# A nanobody against an actinomycete Suppressor of fused-like protein

The starting design is a 116-residue nanobody that meets its target, a Suppressor of fused-like domain-containing protein from Actinomycetes, with all three CDR loops and one framework residue.

Target: MSGYTRLKPEVAGGLGEHTMMDTTVHPPVVTHLHFEVADWLGDCLVQTFPCFLVTTSVGDRLASSGLSGFVPAAAEVTASDLFQDISPNGVLPDLRWLQVTGSAGEDDFGLDEKGQLVVSDQALALLRAGGLQHCRMEEF

Starting nanobody: QVQLQESGGGLVQPGGSLRLSCAASGDTSSIFHRGWYRQSPGKQRELVATINDLGVAYHVYSVKGRFTISRENAKNAWYLQMNSLKPEDTGVYYCHALDYFNRHSWGQGTQVTVSS

The two are predicted to dock like this:
Amino acid sequence: MSGYTRLKPEVAGGLGEHTMMDTTVHPPVVTHLHFEVADWLGDCLVQTFPCFLVTTSVGDRLASSGLSGFVPAAAEVTASDLFQDISPNGVLPDLRWLQVTGSAGEDDFGLDEKGQLVVSDQALALLRAGGLQHCRMEEF
Amino acid sequence: QVQLQESGGGLVQPGGSLRLSCAASGDTSSIFHRGWYRQSPGKQRELVATINDLGVAYHVYSVKGRFTISRENAKNAWYLQMNSLKPEDTGVYYCHALDYFNRHSWGQGTQVTVSS
Repeated sequence: MSGYTRLKPEVAGGLGEHTMMDTTVHPPVVTHLHFEVADWLGDCLVQTFPCFLVTTSVGDRLASSGLSGFVPAAAEVTASDLFQDISPNGVLPDLRWLQVTGSAGEDDFGLDEKGQLVVSDQALALLRAGGLQHCRMEEF
Repeated sequence: QVQLQESGGGLVQPGGSLRLSCAASGDTSSIFHRGWYRQSPGKQRELVATINDLGVAYHVYSVKGRFTISRENAKNAWYLQMNSLKPEDTGVYYCHALDYFNRHSWGQGTQVTVSS
């Protein structure tokens, strides 16, 4: 039992055309995140390769938590055509870019060698309290 | 790049059933949403159903309970089972895929005609 869990959050959208990134490396390096919401199932943590985002409320709790391995940042968040079709009266989620800076199995938030998110038990508990109904999980 | 090919369209009487299939080839690993759209005569193309990588489906109100989208990951395929067909379901049905970079891929379309 490592005390760490590998997460595969729901993919709730894609990288919009305002995203600034360097695709000559893998995973791509993103310097400005534009996230176009498509099908958000309501989880507090979502992904759009290579980026992760959290709801603002979870972002606030993370900022005051003392947990390691991330930097919150702003993201441009817009509705895709698909979001409009699925949720014509829907309100866009209020999301922040969760820049994961830590090492898997060492920090509370870290990336493994494939860029997948690995979180400590403490980080996982905080995320579950914010709502993780559609996130796949496996032992790290 | 992703290439999509539909099959399964045809002529059917009201109340009948059809099953549409979409086969994807190329770099399918970046696709995160799959769907079906249709275009009726004189109307704009409209969403019919979607399914995400978690298998969560969405169906527009006019087809809910009658149509079911499903997917088969091992074959890079997804399907639209259409039951209790009505004349207003007549149109060209297109399969659709959306990837992480918001690139849209469309099939060529398959005609569905519901006529007595």

CDR1 lies against the target's Val11, Gly13 and Asp39. CDR2 reaches from target loops around Glu10 and His134 to a helix carrying Asp85 and Ile86, while CDR3 follows the strand containing Gly14 and Leu15. Numbering is sequential along each chain, not by an antibody scheme.

All structures and effects on binding described here come from computation, not experiment. Each mutant is compared with the parent, the best design at that point.

## 1. Y58L

Tyr58 in CDR2 packs against the target's Ile86 and hydrogen-bonds to the backbone of Asp85. With leucine here, the mutant ranks worse. Leu58 only grazes Ile86 and cannot make the hydrogen bond, losses that apparently outweigh a new contact between binder Leu98 and target Leu82.

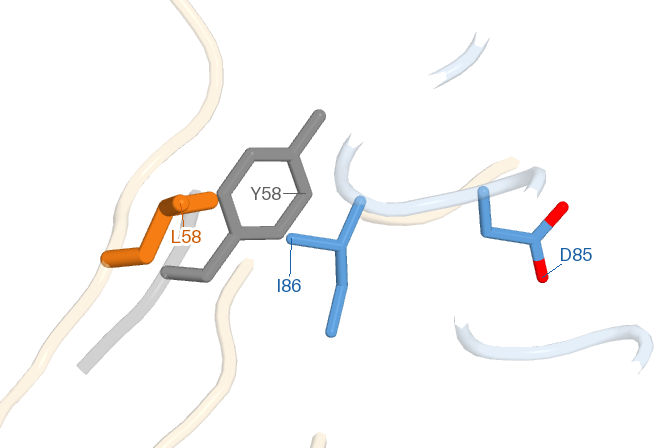
Y58L beside target Asp85 and Ile86, with the old side chain gray, the new one orange and target residues blue. Dashes in these pictures mark polar contacts in a single prediction; the text counts only contacts that most of the models share.

## 2. L54P

Leu54 in CDR2 rests on the target's Glu10, His134 and Arg136. Proline leaves predicted affinity about the same. It touches target Leu41 instead, perhaps an even trade.

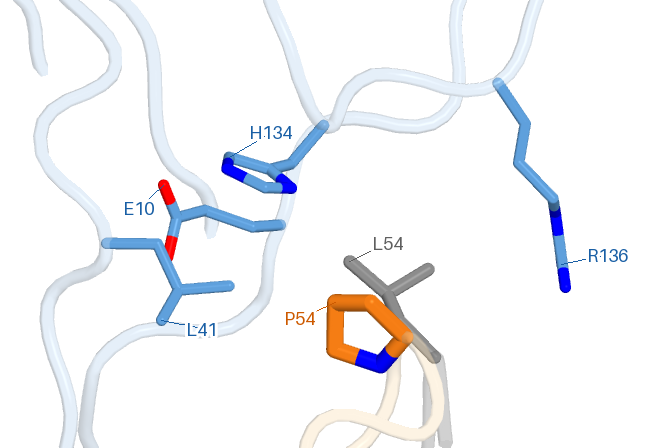
L54P with target Glu10, Leu41, His134 and Arg136.

## 3. T50R and Y100R

Thr50 in CDR2 brushes the target's Leu82 and Ile86. Tyr100 in CDR3 packs against target Val11 and Phe49 and shares a backbone hydrogen bond with Leu15. The double mutant ranks level with the parent.

Arg50 contacts Ile86 and forms a salt bridge with target Asp39, which loses its hydrogen bond to binder Asn52. Arg100 keeps the backbone bond but not the packing. Gains and losses may cancel.

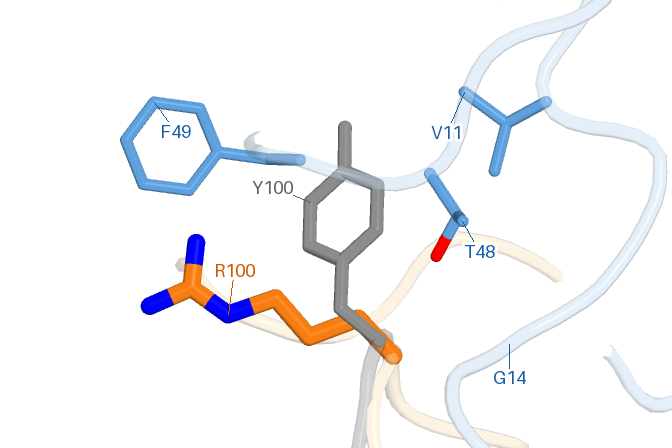
Y100R with target Val11, Gly14, Thr48 and Phe49.

## 4. F32R

Phe32 in CDR1 covers the target's Val11, Gly13 and Ala38. Arginine is predicted to diminish binding sharply. No reliable pose emerges, but a flexible, charged side chain probably suits this small nonpolar patch less well than a flat ring.

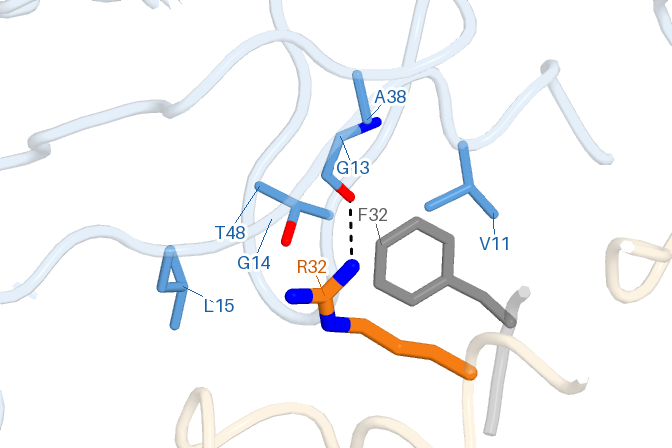
F32R with target Val11, Gly13, Gly14, Leu15, Ala38 and Thr48.

## 5. T50N

Asparagine replaces Thr50, which lies just within reach of target Leu82 and Ile86. Predicted affinity decreases. Asn50 is equally marginal, so local contacts do not explain the result, though binder Asn102 loses its packing on target Gly14 and its hydrogen bond to the Leu15 backbone.

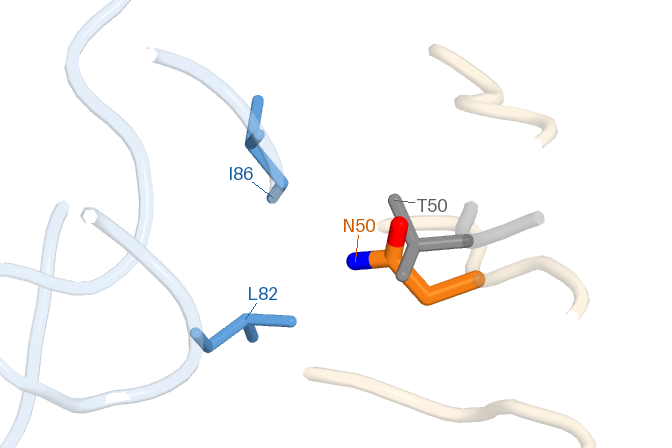
T50N with target Leu82 and Ile86.

## 6. F101D

Phe101 in CDR3 lies on the target's Leu15 and Met21. Aspartate is expected to reduce affinity. It hardly reaches either residue, and is likely too short and polar to cover them.

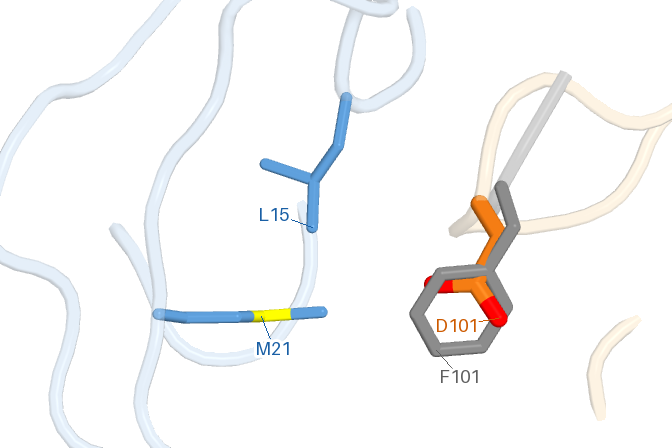
F101D with target Leu15 and Met21.

## 7. Y58H

Histidine replaces Tyr58, which contacts target Ile86 and the Asp85 backbone. This mutant ranks better and becomes the parent. His58 keeps the Ile86 packing and hydrogen-bonds to target Asp39 instead. A compact polar ring may fit well between the helix and that acidic loop residue.

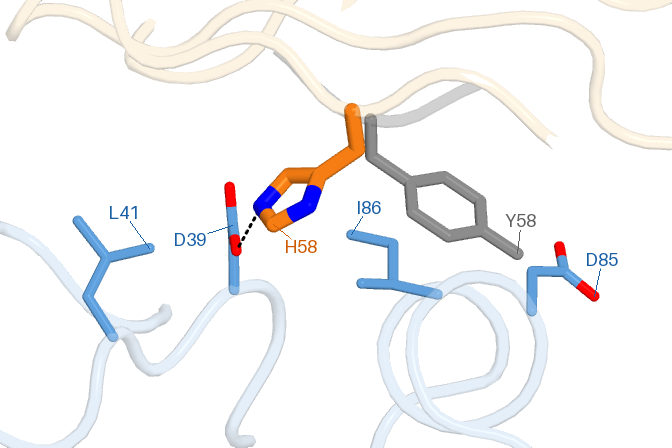
Y58H with target Asp39, Leu41, Asp85 and Ile86.

## 8. H58E and F101A

His58 contacts target Asp39 and Ile86, while Phe101 covers target Leu15 and Met21. With glutamate and alanine in their places, predicted affinity decreases steeply, and the model finds no convincing pose. Glutamate could repel Asp39 and alanine would offer little packing, but their effects cannot be separated.

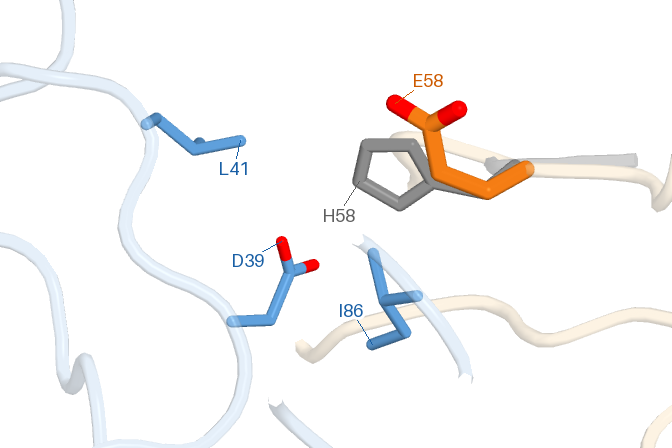
H58E with target Asp39, Leu41 and Ile86.

## 9. H33Q and T50L

His33 in CDR1 hydrogen-bonds to target Asp39 and packs against it and Leu82; Thr50 skims Leu82 and Ile86. Together, the two changes rank far worse.

Leu50 now packs against both helix residues, but Gln33 scarcely meets Asp39, and binder Phe32 loses target Ala38. A loosened CDR1 is a plausible cause, although neither change is tested alone.

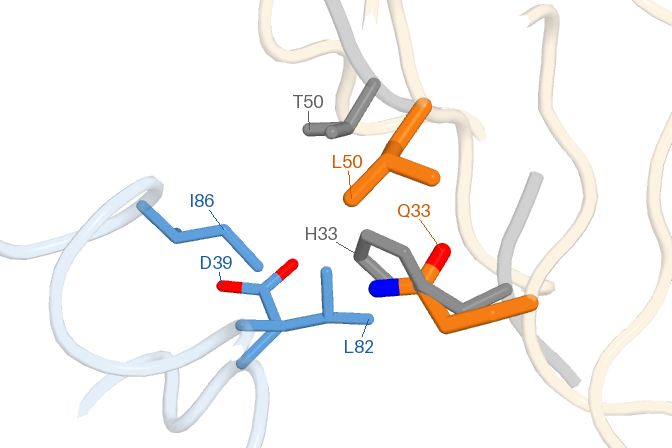
H33Q and T50L with target Asp39, Leu82 and Ile86.

## 10. H33W

Tryptophan replaces His33, a partner of target Asp39 and Leu82. The change is predicted to diminish binding. Trp33 touches both and adds Ile86, but lacks the Asp39 hydrogen bond, suggesting that polar pairing matters more here than extra surface.

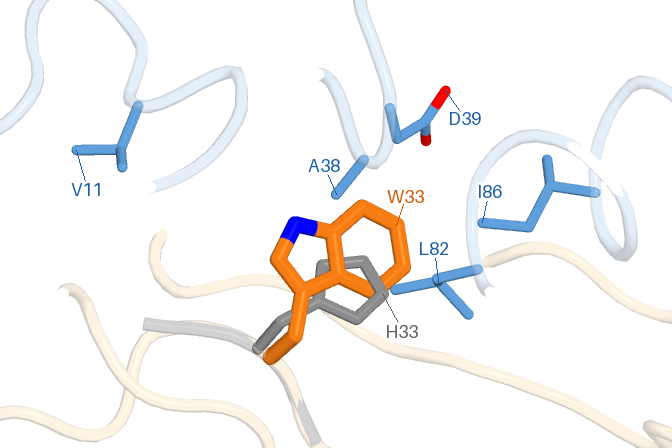
H33W with target Val11, Ala38, Asp39, Leu82 and Ile86.

## 11. L54K

In this parent, Leu54 touches target His134 and Arg136. Lysine makes little difference to the ranking. It hydrogen-bonds to the target's Lys8 backbone and packs against Glu10 and Leu41, while binder Asn52 gains packing on Asp39. These loops seem to offer alternative contacts of similar value.

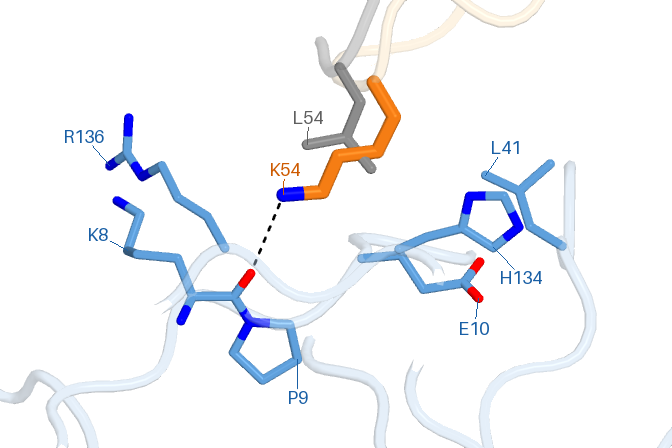
L54K with target Lys8, Pro9, Glu10, Leu41, His134 and Arg136.

## 12. F32Y and F101R

Phe32 sits on target Val11, Gly13 and Ala38, and Phe101 on target Leu15 and Met21. Predicted affinity increases with this pair, and both changes carry forward.

Tyr32 keeps the ring's contacts and adds target Gly14, hydrogen-bonding to its backbone. Arg101 still covers Leu15 and Met21, presumably with its long aliphatic stem. Binder Asn102 loses its Leu15 hydrogen bond and Glu36 packing. The Gly14 bond is an appealing explanation, but the gain belongs to the pair.

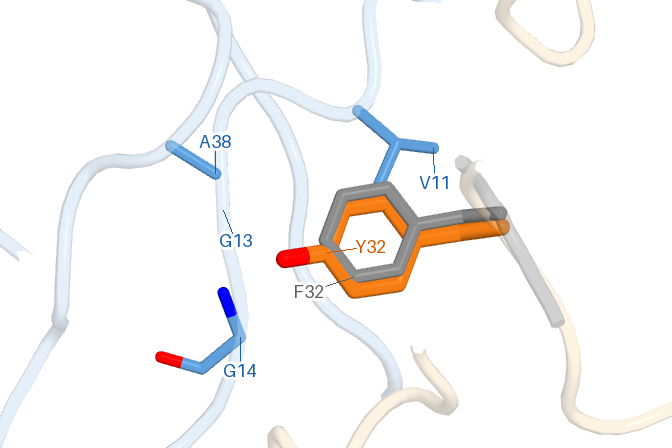
F32Y with target Val11, Gly13, Gly14 and Ala38.

## 13. L54P

Proline again replaces Leu54, here touching target Glu10, His134 and Arg136. In this background it is predicted to boost binding, and the mutant becomes the parent.

Pro54 packs against Glu10, Leu41 and His134. Binder Asp53 gains a hydrogen bond to the target's Val11 backbone, and binder Leu47 and Asn52 gain packing on Leu82 and Asp39, respectively. Proline may settle CDR2 into a useful shape, though mutant 2 suggests this depends on the changes made since.

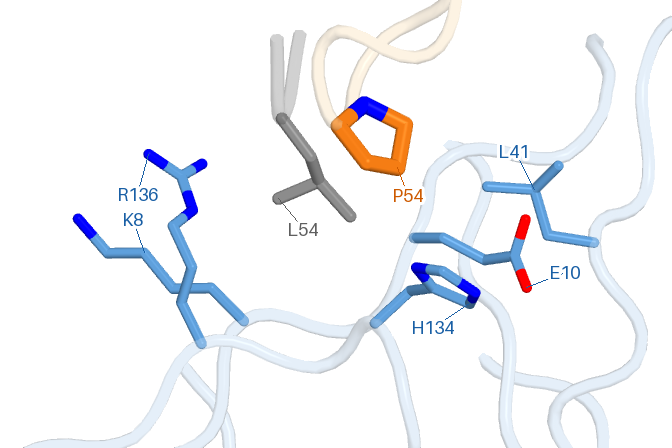
L54P with target Lys8, Glu10, Leu41, His134 and Arg136.

## 14. Y32F and R101F

Tyr32, bonded to the target's Gly14 backbone, and Arg101, lying on target Leu15 and Met21, both revert to phenylalanine. The mutant ranks worse.

Both rings retain the packing, and binder Asn102 recovers its earlier contacts. However, position 32 loses the Gly14 bond, Asp53 its Val11 bond and Leu47 its Leu82 contact. This supports the tyrosine and arginine pair without separating them.

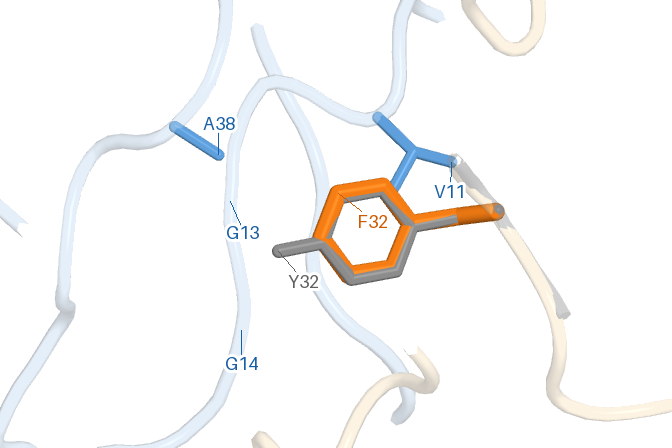
Y32F with target Val11, Gly13, Gly14 and Ala38.

## 15. D53E and P54L

In CDR2, Asp53 packs against target Val11 and bonds to its backbone, while Pro54 contacts target Glu10, Leu41 and His134. Changing both is expected to reduce affinity.

Glu53 finds no stable partner, Leu54 misses Leu41, and binder Leu47 loses Leu82. Removing proline could account for this alone, leaving glutamate's role uncertain.

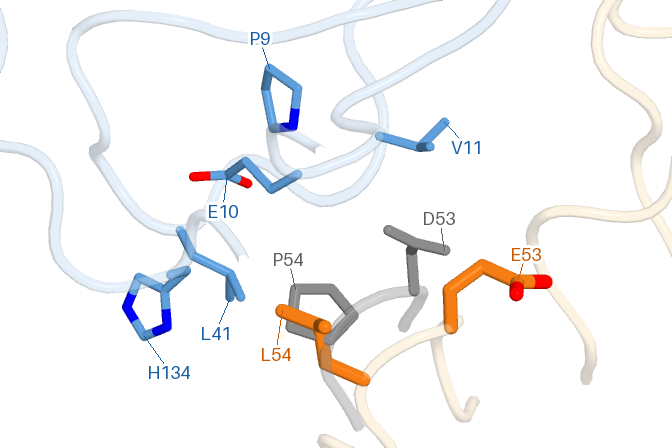
D53E and P54L with target Pro9, Glu10, Val11, Leu41 and His134.

## 16. T50S

Thr50 now lightly touches target Asp39, Leu82 and Ile86. With serine, predicted affinity is essentially unchanged. Ser50 grazes only Ile86, and binder His33 loses its Asp39 contacts. The contacts do not explain why that loss is tolerated, which cautions against treating the His33 bond as essential.

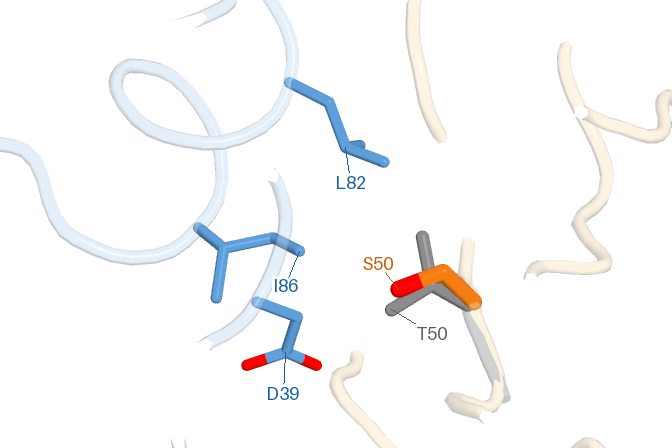
T50S with target Asp39, Leu82 and Ile86.

## 17. N102F

Asn102 in CDR3 packs against target Gly14 and hydrogen-bonds to its backbone and to Glu36. The phenylalanine mutant ranks far worse.

Phe102 touches Gly14, Glu36 and Ser80 but makes neither bond. Binder Tyr32 also loses Gly14 and Ala38, although Tyr100 gains a backbone hydrogen bond to target Thr48. The bulky ring probably disrupts the polar network along the strand.

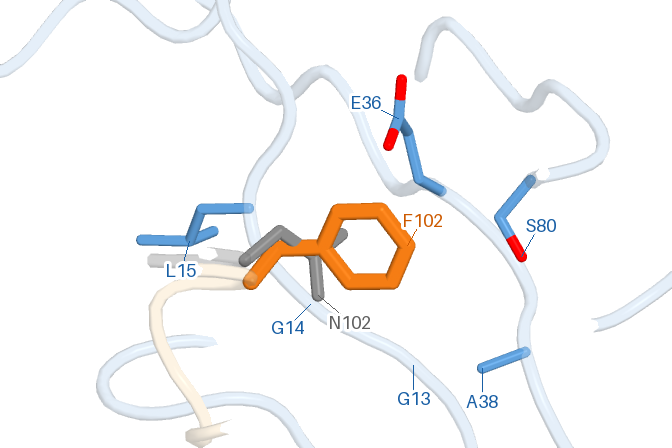
N102F with target Gly13, Gly14, Leu15, Glu36, Ala38 and Ser80.

## The final design and what the target wants

The best design is mutant 13, carrying F32Y, L54P, Y58H and F101R. It ranks far better than the start, with a confidently predicted interface.

Final nanobody: QVQLQESGGGLVQPGGSLRLSCAASGDTSSIYHRGWYRQSPGKQRELVATINDPGVAHHVYSVKGRFTISRENAKNAWYLQMNSLKPEDTGVYYCHALDYRNRHSWGQGTQVTVSS

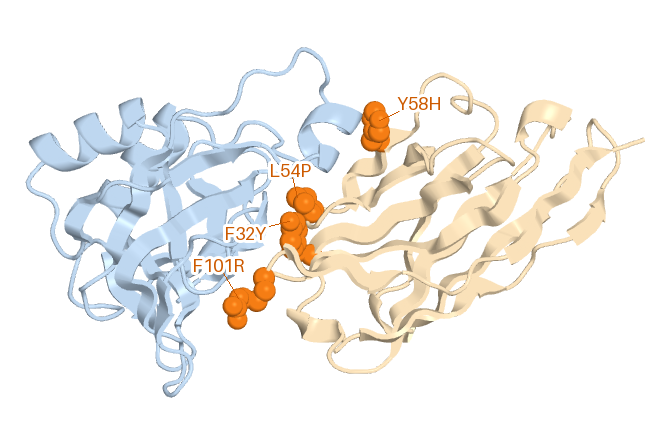
The final complex, with the target pale blue, the binder pale orange and side chains that differ from the start as orange spheres.

Along the target's Gly13 to Leu15 strand, the predictions favor flat packing combined with backbone hydrogen bonds. Binder position 32 suits an aromatic ring, best as tyrosine paired with Arg101. Position 101 needs enough length to cover target Leu15 and Met21, and position 102 a small polar group that bonds to Gly14 and Glu36. Tyr100 adds a backbone bond to Leu15 and packing on Phe49.

Around target Asp39 and the neighboring helix, they favor histidines at binder positions 33 and 58, with Asn52 as another Asp39 partner. His58 retains only its Ile86 packing in the final model, so its Asp39 bond may be dispensable. Pro54 is favored in the final background, where Asp53 reaches the Val11 backbone, and position 50 accepts threonine or serine.

The predictions argue against arginine at 32, tryptophan at 33, asparagine at 50, leucine at 58, aspartate at 101 and phenylalanine at 102, as well as the pairs H33Q with T50L and H58E with F101A.